# Shaping a minibinder against thioredoxin

The target is a bacterial thioredoxin.

Target sequence: MAQDAKYVTLTDSNFEQEVLKSDVPVLVDFWAAWCGPCRVIAPVIDELAEEFEGRAKVAKMDVDHNPQTPMAYGIRSIPTLLFFKDGQVVDQMIGGSPSMKKALAAKLEALTAQATA

Starting minibinder: QPPFVLMRFFPIPASPEEAELVARIGRRVFAEYGVRPRVVEQGNRVFFRVSEADPKVYEHVEAEGGDEEAFDRFVERRRREVERAVEEARQ

Computed backbone of the complex, before any changes:
């Protein structure tokens, strides 16, 4: 049975508070409705949000409604996934594949492990 | 076929009072290329988003090499044209 999405919806207005000031690692998915590859990975992002609830934040930003942040971070293609820790970008993955969940989860797991050490 | 779609925003300064005019000018510039950019008004700026998801953008970019550099050149030329047209309209 489907559950409510566990990801955070980002805007240009809440990005600082939700991402830069987060006390857990954050994965940000920059996407848009017209982007086919973005739709392909949406289920993966949903799964990660549920899996990492409480340990890492999974968040999405619709670039068509929020132009400032994508421009500020030099987002040139979507989907682009940025990994944040302590207010800094620490990793990225550009492009989407339905098989990328394992790679994304491994990166998030590594970031959460550093926090608990 | 790449697992991503190229896109870029560029801002044009515009007060709230001029935002509709700036948006109209930008749409007119892009219309010469058959392109309908996404337009967002925010923070005393009008943002134009151009993407290869637009078939006409893709077509123009392919004609010039089809790579990210060709896309960047297409966007930069349109940005300069919009800036010039807005400046002319302000005089």
């Amino acid at each position: 049975m489907a559950q409510d999405a566990k990801y955070v919806t980002l805007t240009d207005s809440n990005f600082e508070q939700e991402v830069l000031k987060s006390d857990v690692p954050v994965l940000v998915d920059f996407w848009a409705a017209w982007c086919g590859p973005c739709r392909v990975i949406a289920p993966v992002i949903d799964e990660l949000a549920e899996e990492f609830e409480g340990r890492a934040k999974v968040a999405k930003m619709d670039v068509d409604h929020n132009p400032q942040t994508p421009m500020a971070y030099g987002i040139r293609s979507i989907p682009t996934l940025l990994f944040f820790k302590d207010g800094q970008v620490v990793d990225q993955m550009i492009g989407g594949s339905p098989s990328m969940k394992k790679a994304l989860a491994a990166k998030l797991e590594a970031l959460t492990a550093q926090a608990t050490a | 076929q790449p697992p991503f779609v190229l896109m870029r925003f560029f801002p044009i300064p515009a007060s709230p009072e001029e935002a509709e005019l700036v948006a109209r000018i930008g749409r007119r510039v892009f219309a010469e290329y058959g392109v309908r950019p996404r337009v967002v008004e925010q923070g005393n700026r009008v943002f134009f988003r151009v993407s290869e998801a637009d078939p006409k953008v893709y077509e123009h970019v392919e004609a010039e090499g089809g790579d990210e550099e060709a896309f960047d050149r297409f966007v930069e030329r349109r940005r300069r044209e919009v800036e010039r047209a807005v400046e002319e309209a302000r005089q």

All structures and binding outcomes here are computed, and none has been measured.

## The binder's strands and N-terminal loop

Round 1 makes the replacement F9Q in the binder's first strand. The variant is predicted to be a far worse binder than the incumbent, the best design so far, which here is the starting sequence. F9 rests against target V63 and P67, whereas the glutamine variant cannot be placed reliably. A flexible amide is probably a poor substitute for a ring on this nonpolar patch, and F9 stays.

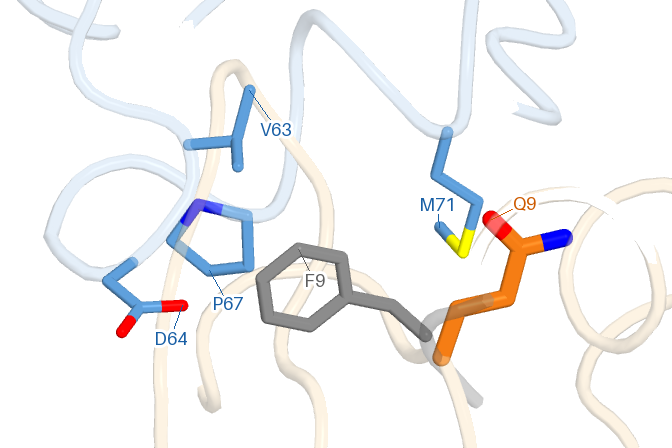
F9Q overlaid on the incumbent's pose near target V63, D64, P67 and M71, with the old side chain gray, the new one orange and target residues blue. Throughout, dashed lines are the polar contacts of just the one model drawn; the text goes by what most predictions agree on, which may be fewer bonds.

Round 2 tries R49Y in the third strand. Predicted binding goes down sharply. R49 lies against target W34 and forms a salt bridge with target D64; with tyrosine, no dependable binding arrangement emerges. Tyrosine could in principle cover a tryptophan, but it has no positive charge to pair with aspartate, which may explain the loss. R49 is kept.

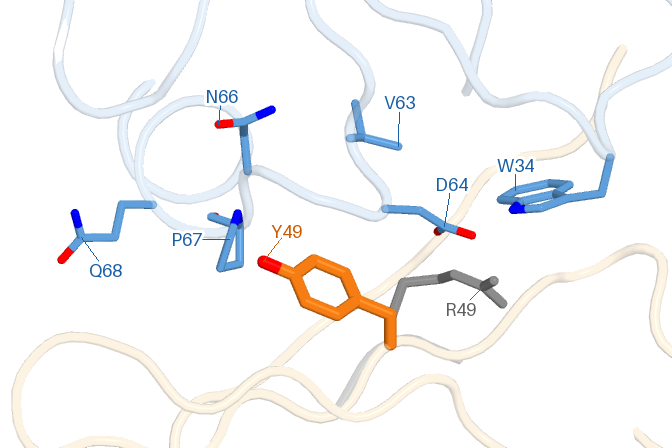
R49Y overlaid on the incumbent's pose, with target residues including W34, V63 and D64.

Round 3 introduces F4S in the N-terminal loop. This form is expected to grip the target far less tightly. F4 contacts target S77 and G95, while the serine variant has no well-defined position on the target. Removing most of the side chain may leave the loop poorly supported in this design, and the replacement is dropped.

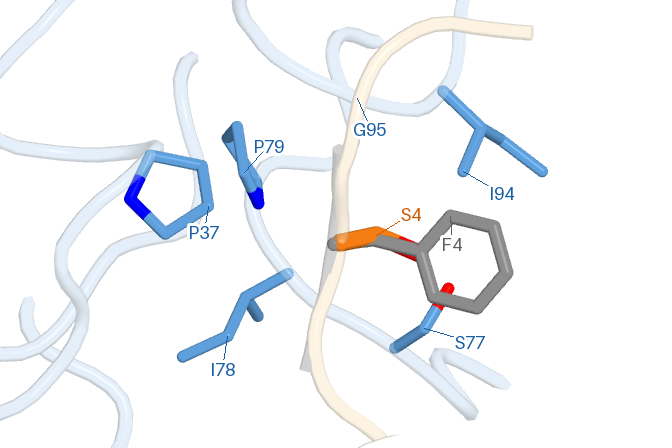
F4S beside target P37, S77, I94 and G95.

Round 4 tests F4L at the same site. The variant is modelled as a far worse binder than the incumbent. The ring's contacts with target S77 and G95 again give way to an uncertain placement. Leucine is sizeable and nonpolar, so hydrophobicity alone seems insufficient here. F4 remains.

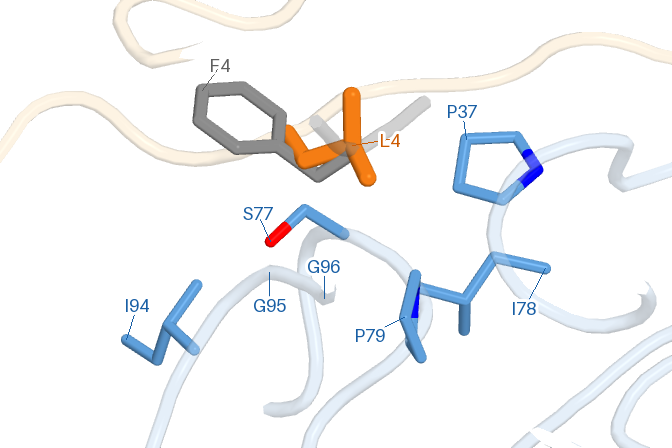
F4L beside target P37, S77, I94, G95 and G96.

Round 5 makes F9Y in the first strand. Predicted binding goes up. The ring keeps its contacts with target V63 and P67 and now reaches M71, while the tyrosine hydrogen-bonds to the backbone of target V63 and D64. Elsewhere, binder P2 settles against target G95, G96 and M100, although binder M7 loses target I75 and binder R38 loses its hydrogen bond to target H65. The gain could come from the new polar bonds, the extra packing or both. Y9 enters the incumbent.

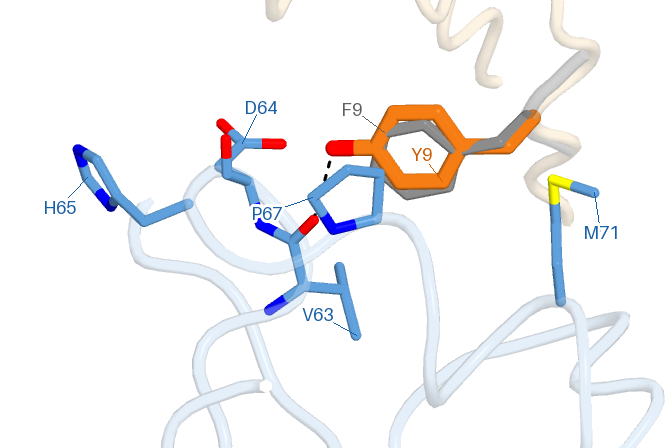
F9Y with target V63, D64, H65, P67 and M71.

Round 6 tries F4H on that background. This form is predicted to hold the target far less tightly. In the incumbent, F4 now sits against target S77 and I94, but the histidine variant gives no trustworthy complex to compare. An aromatic ring alone apparently does not suffice in this setting, and F4 is retained.

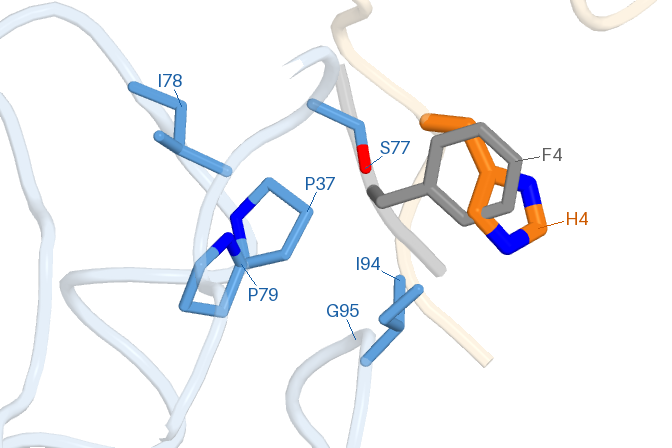
F4H overlaid on the incumbent's pose near target S77, I94 and G95.

Round 7 introduces F47Y in the third strand. The variant is predicted to be a better binder than the incumbent. F47 touches target P67, Q68 and M71, whereas Y47 touches only P67 and M71 and makes no new hydrogen bond to the target. These contacts do not explain the gain. Y47 is carried forward with Y9.

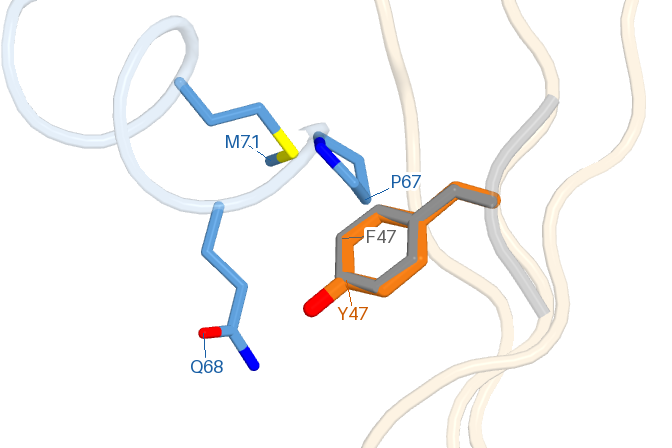
F47Y facing target P67, Q68 and M71.

## Around target P37, R76 and G96

Round 8 combines V5Q in the N-terminal loop with E68W in the binder's third helix. Computed binding falls steeply. Q5 preserves valine's contacts with target W34 and P37 and its main-chain hydrogen bond with I78, and adds a bond to the backbone of target G36. W68 leans on target R76, where E68 makes a salt bridge. Binder F4 gains target G95, but binder Q1, P2 and Y9 lose their links to target I94, M100 and M71, respectively. Losing the charge pair or putting an amide on a nonpolar surface could each be costly, and the round cannot separate them. Neither replacement is kept.

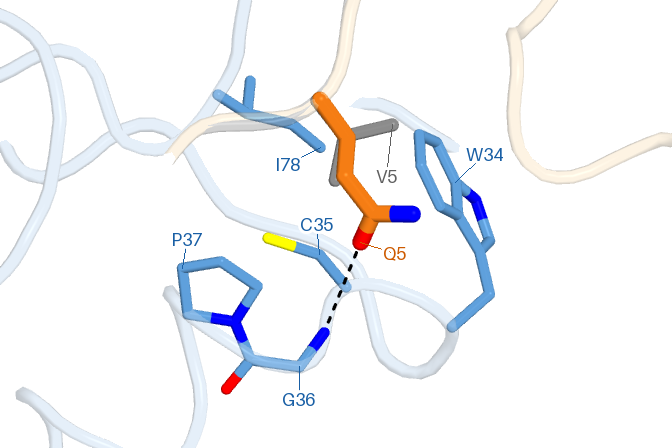
V5Q among target W34, C35, G36, P37 and I78.

Round 9 makes P2H near the binder's N-terminus. This form is expected to grip less tightly. P2 fits against target G95, G96, S97 and M100, while H2 only grazes target P37. Its binder neighbours loosen too: Q1 and F4 lose target I94, and P3 loses target P37. Proline's compact, rigid ring plausibly helps seat the whole segment, and P2 stays.

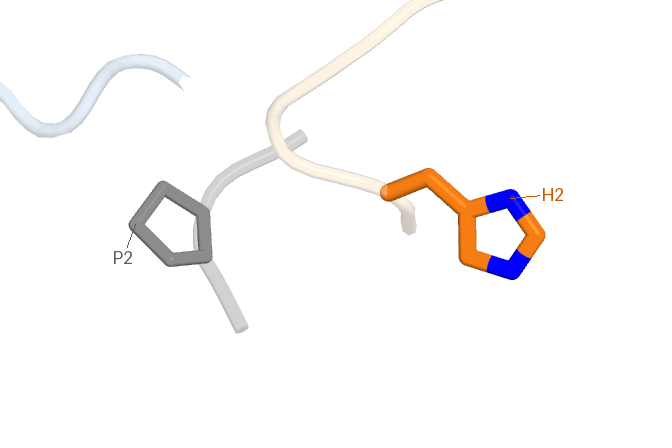
P2H with the old binder overlaid on the new pose, where no target residue is near enough to be drawn.

## The target's V63 to M71 patch and nearby loops

Round 10 pairs Y9F with P11A, both in the first strand. The variant is modelled as a better binder than the incumbent. F9 gives up tyrosine's hydrogen bond to the backbone of target V63, keeps the packing against V63, P67 and M71, and adds P70. A11 touches target M71, as proline does. Binder Y47 gains target Q68, while binder Q42 loses target P67. Alanine may let the strand sit more comfortably, but neither replacement can be credited alone. Both are adopted, so the hydroxyl at position 9 appears dispensable alongside A11 and Y47.

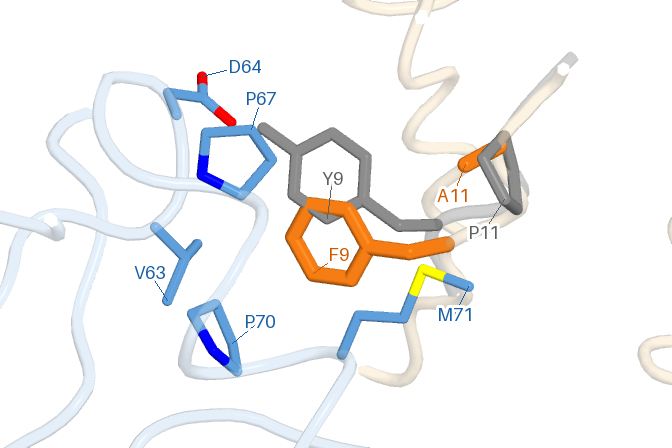
Y9F and P11A with target V63, D64, P67, P70 and M71.

Round 11 tries F4P in the N-terminal loop. Predicted binding goes down. P4 retains phenylalanine's contacts with target S77 and I94 and adds G95, but the preceding residues shift. Binder Q1 moves its hydrogen bond from target I94 to S97, and binder P2 trades target G95 and G96 for P37. Proline's restricted backbone may redirect the loop at a cost that outweighs the local gain. F4 is kept.

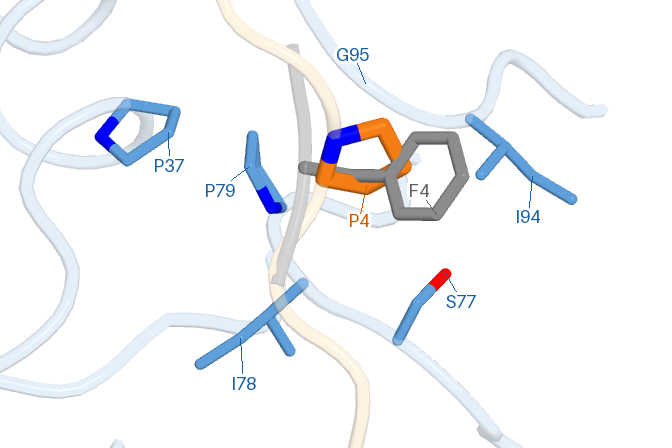
F4P beside target P37, S77, I94 and G95.

Round 12 introduces F9H in the first strand. This form is predicted to grip about as tightly as the incumbent. H9 covers target V63, P67, P70 and M71 just as F9 does, and adds a hydrogen bond to the V63 backbone; binder M7 also picks up target W34. Taken with glutamine and tyrosine, this suggests that a flat ring matters more here than hydrogen bonding. The incumbent keeps F9.

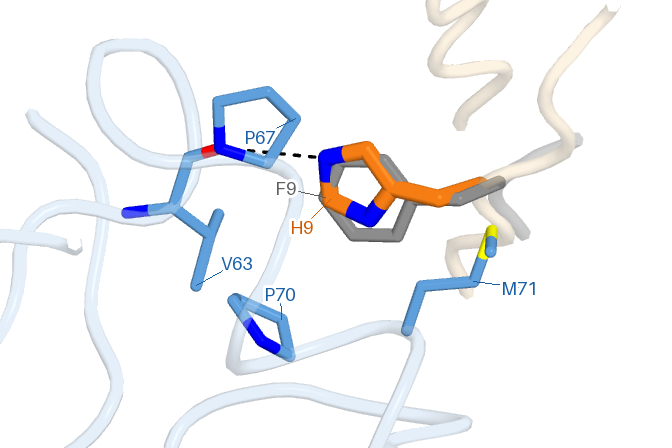
F9H against target V63, P67, P70 and M71.

Round 13 makes V5A in the N-terminal loop. The variant is expected to be a worse binder than the incumbent. Alanine keeps target W34 and the main-chain bond with I78, but no longer reaches P37. Binder Q1 also loses its bond to target I94, and binder P2 leaves target G95 and G96. Valine's branches probably fill space that helps position the loop. V5 remains.

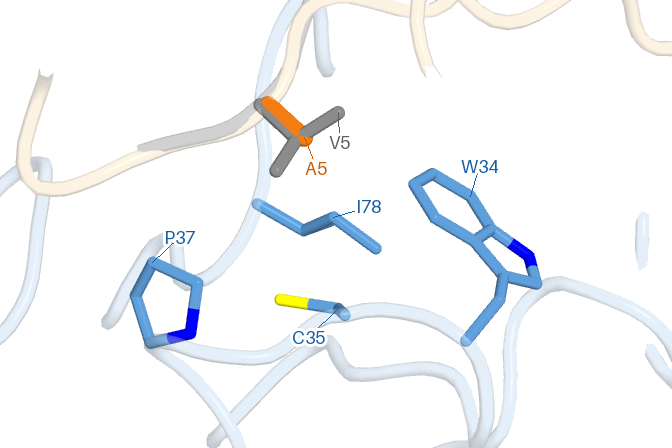
V5A with target W34, C35, P37 and I78.

Round 14 tests F4R one residue earlier. Predicted binding stays roughly level. Where F4 contacts target S77 and I94, R4 lies along S77 and hydrogen-bonds to it, and binder Q1 loses its bond to target I94. The new polar contact may offset those losses. Because serine, leucine and histidine are tested on earlier backgrounds, the tolerance could also reflect a firmer interface elsewhere. The incumbent is unchanged.

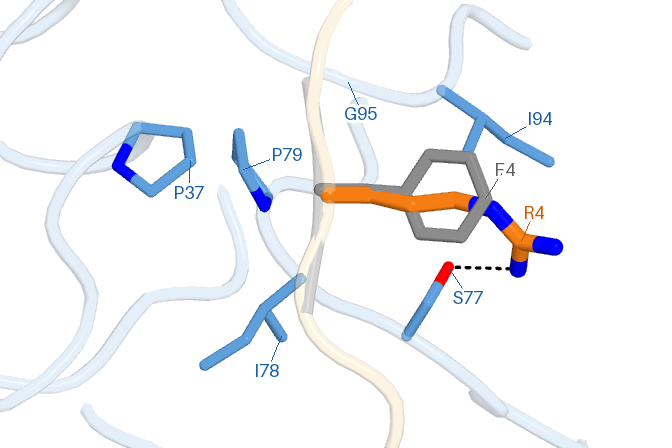
F4R near target S77, I78, I94 and G95.

## Polar contacts around target R76 and D64

Round 15 combines Y47K in the third strand with E68W in the third helix. This form is modelled to grip far less tightly. The incumbent's Y47 covers target P67, Q68 and M71 and its E68 pairs with target R76, but the variant's placement is too uncertain to assign contacts. Loss of the ring, the salt bridge or both may be responsible. E68W also features in round 8, which makes it suspect without isolating its effect. Both replacements are discarded.

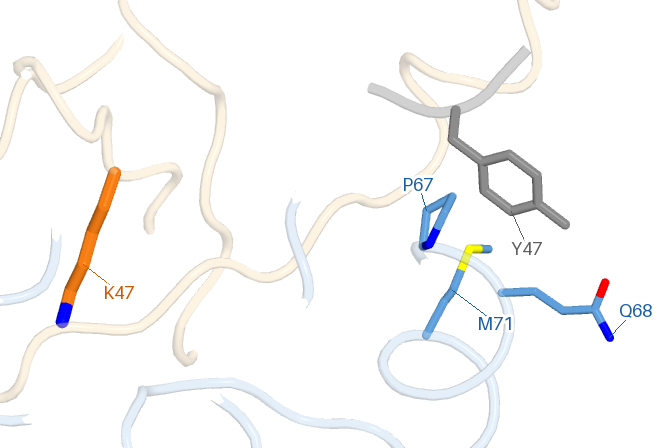
Y47K overlaid on the incumbent's pose at target P67, Q68 and M71.

Round 16 makes R38H in the second strand. The variant is predicted to be about as good a binder as the incumbent. Like arginine, histidine rests against target D64 and hydrogen-bonds to its backbone. A full positive charge therefore seems unnecessary at this position. With no clear gain, R38 stays.

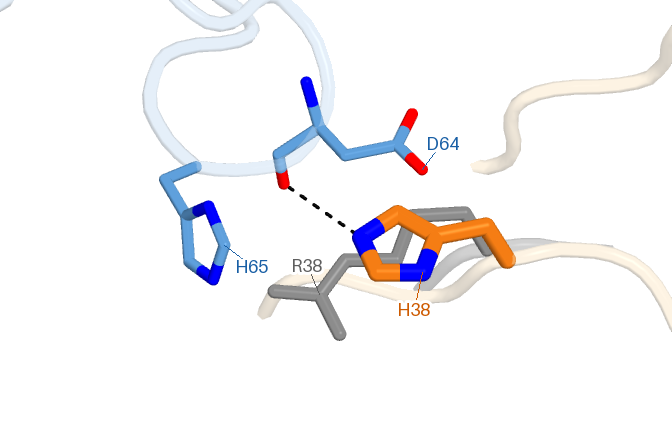
R38H beside target D64 and H65.

Round 17 joins F4D in the N-terminal loop with R38Y in the second strand. Computed binding goes down. D4 keeps the contacts with target S77 and I94 and adds a hydrogen bond to S77, while Y38 still touches target D64 but lacks arginine's backbone bond. Binder M7 and Q42 gain target W34 and P67, respectively, yet binder Q1 loses target I94 and binder F9 loses target P70 and M71. The cost may be spread across the interface and cannot be assigned to either replacement. Neither is retained.

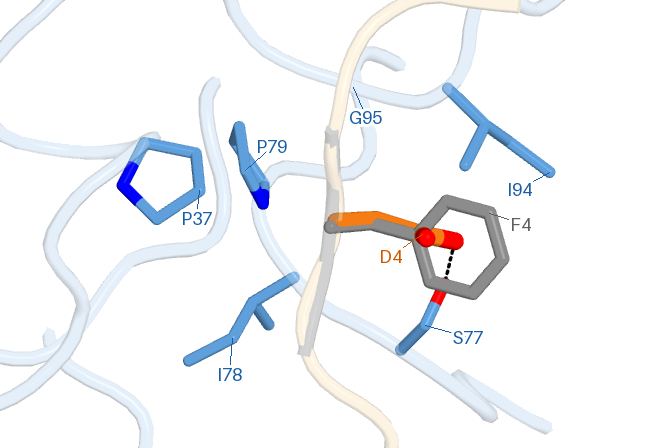
F4D near target P37, S77, I94 and G95.

## The interface as a whole

The best design is the incumbent from round 10. It differs from the start by P11A and F47Y, with position 9 back at phenylalanine. It is predicted to bind far better than the starting design, with a confidently modelled interface.

Final minibinder: QPPFVLMRFFAIPASPEEAELVARIGRRVFAEYGVRPRVVEQGNRVYFRVSEADPKVYEHVEAEGGDEEAFDRFVERRRREVERAVEEARQ

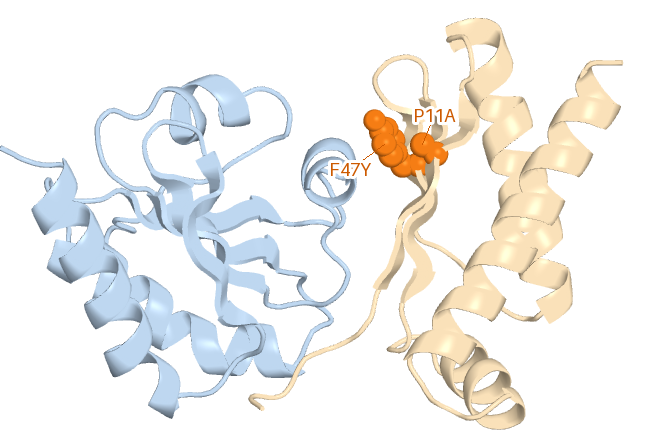
The final complex, with the target pale blue, the binder pale orange and the side chains changed by P11A and F47Y as orange spheres.

On the target patch formed by V63, P67, P70 and M71, the predictions favor flat rings from the binder: phenylalanine, tyrosine or histidine at position 9 and tyrosine at 47. Alanine at 11 is favored in combination with F9.

In the binder's N-terminal loop, they favor proline at 2 beside target G95 and G96, and valine at 5 against target W34 and P37. Phenylalanine is the safest choice at 4, matched only by arginine on the final background. Main-chain hydrogen bonds from binder P3, V5 and M7 to target G96, I78 and R76, respectively, align this stretch.

Among the polar contacts, the predictions favor keeping binder R49 paired with target D64, and accept arginine or histidine at 38 to bond with the D64 backbone. The best design also keeps acidic E68 and D72 beside target R76, though neither is tested alone. The changes to avoid are shrinking V5, swapping P2 for histidine, trading interface rings for small polar groups and giving up salt bridges. An added hydrogen bond does not by itself promise better predicted binding.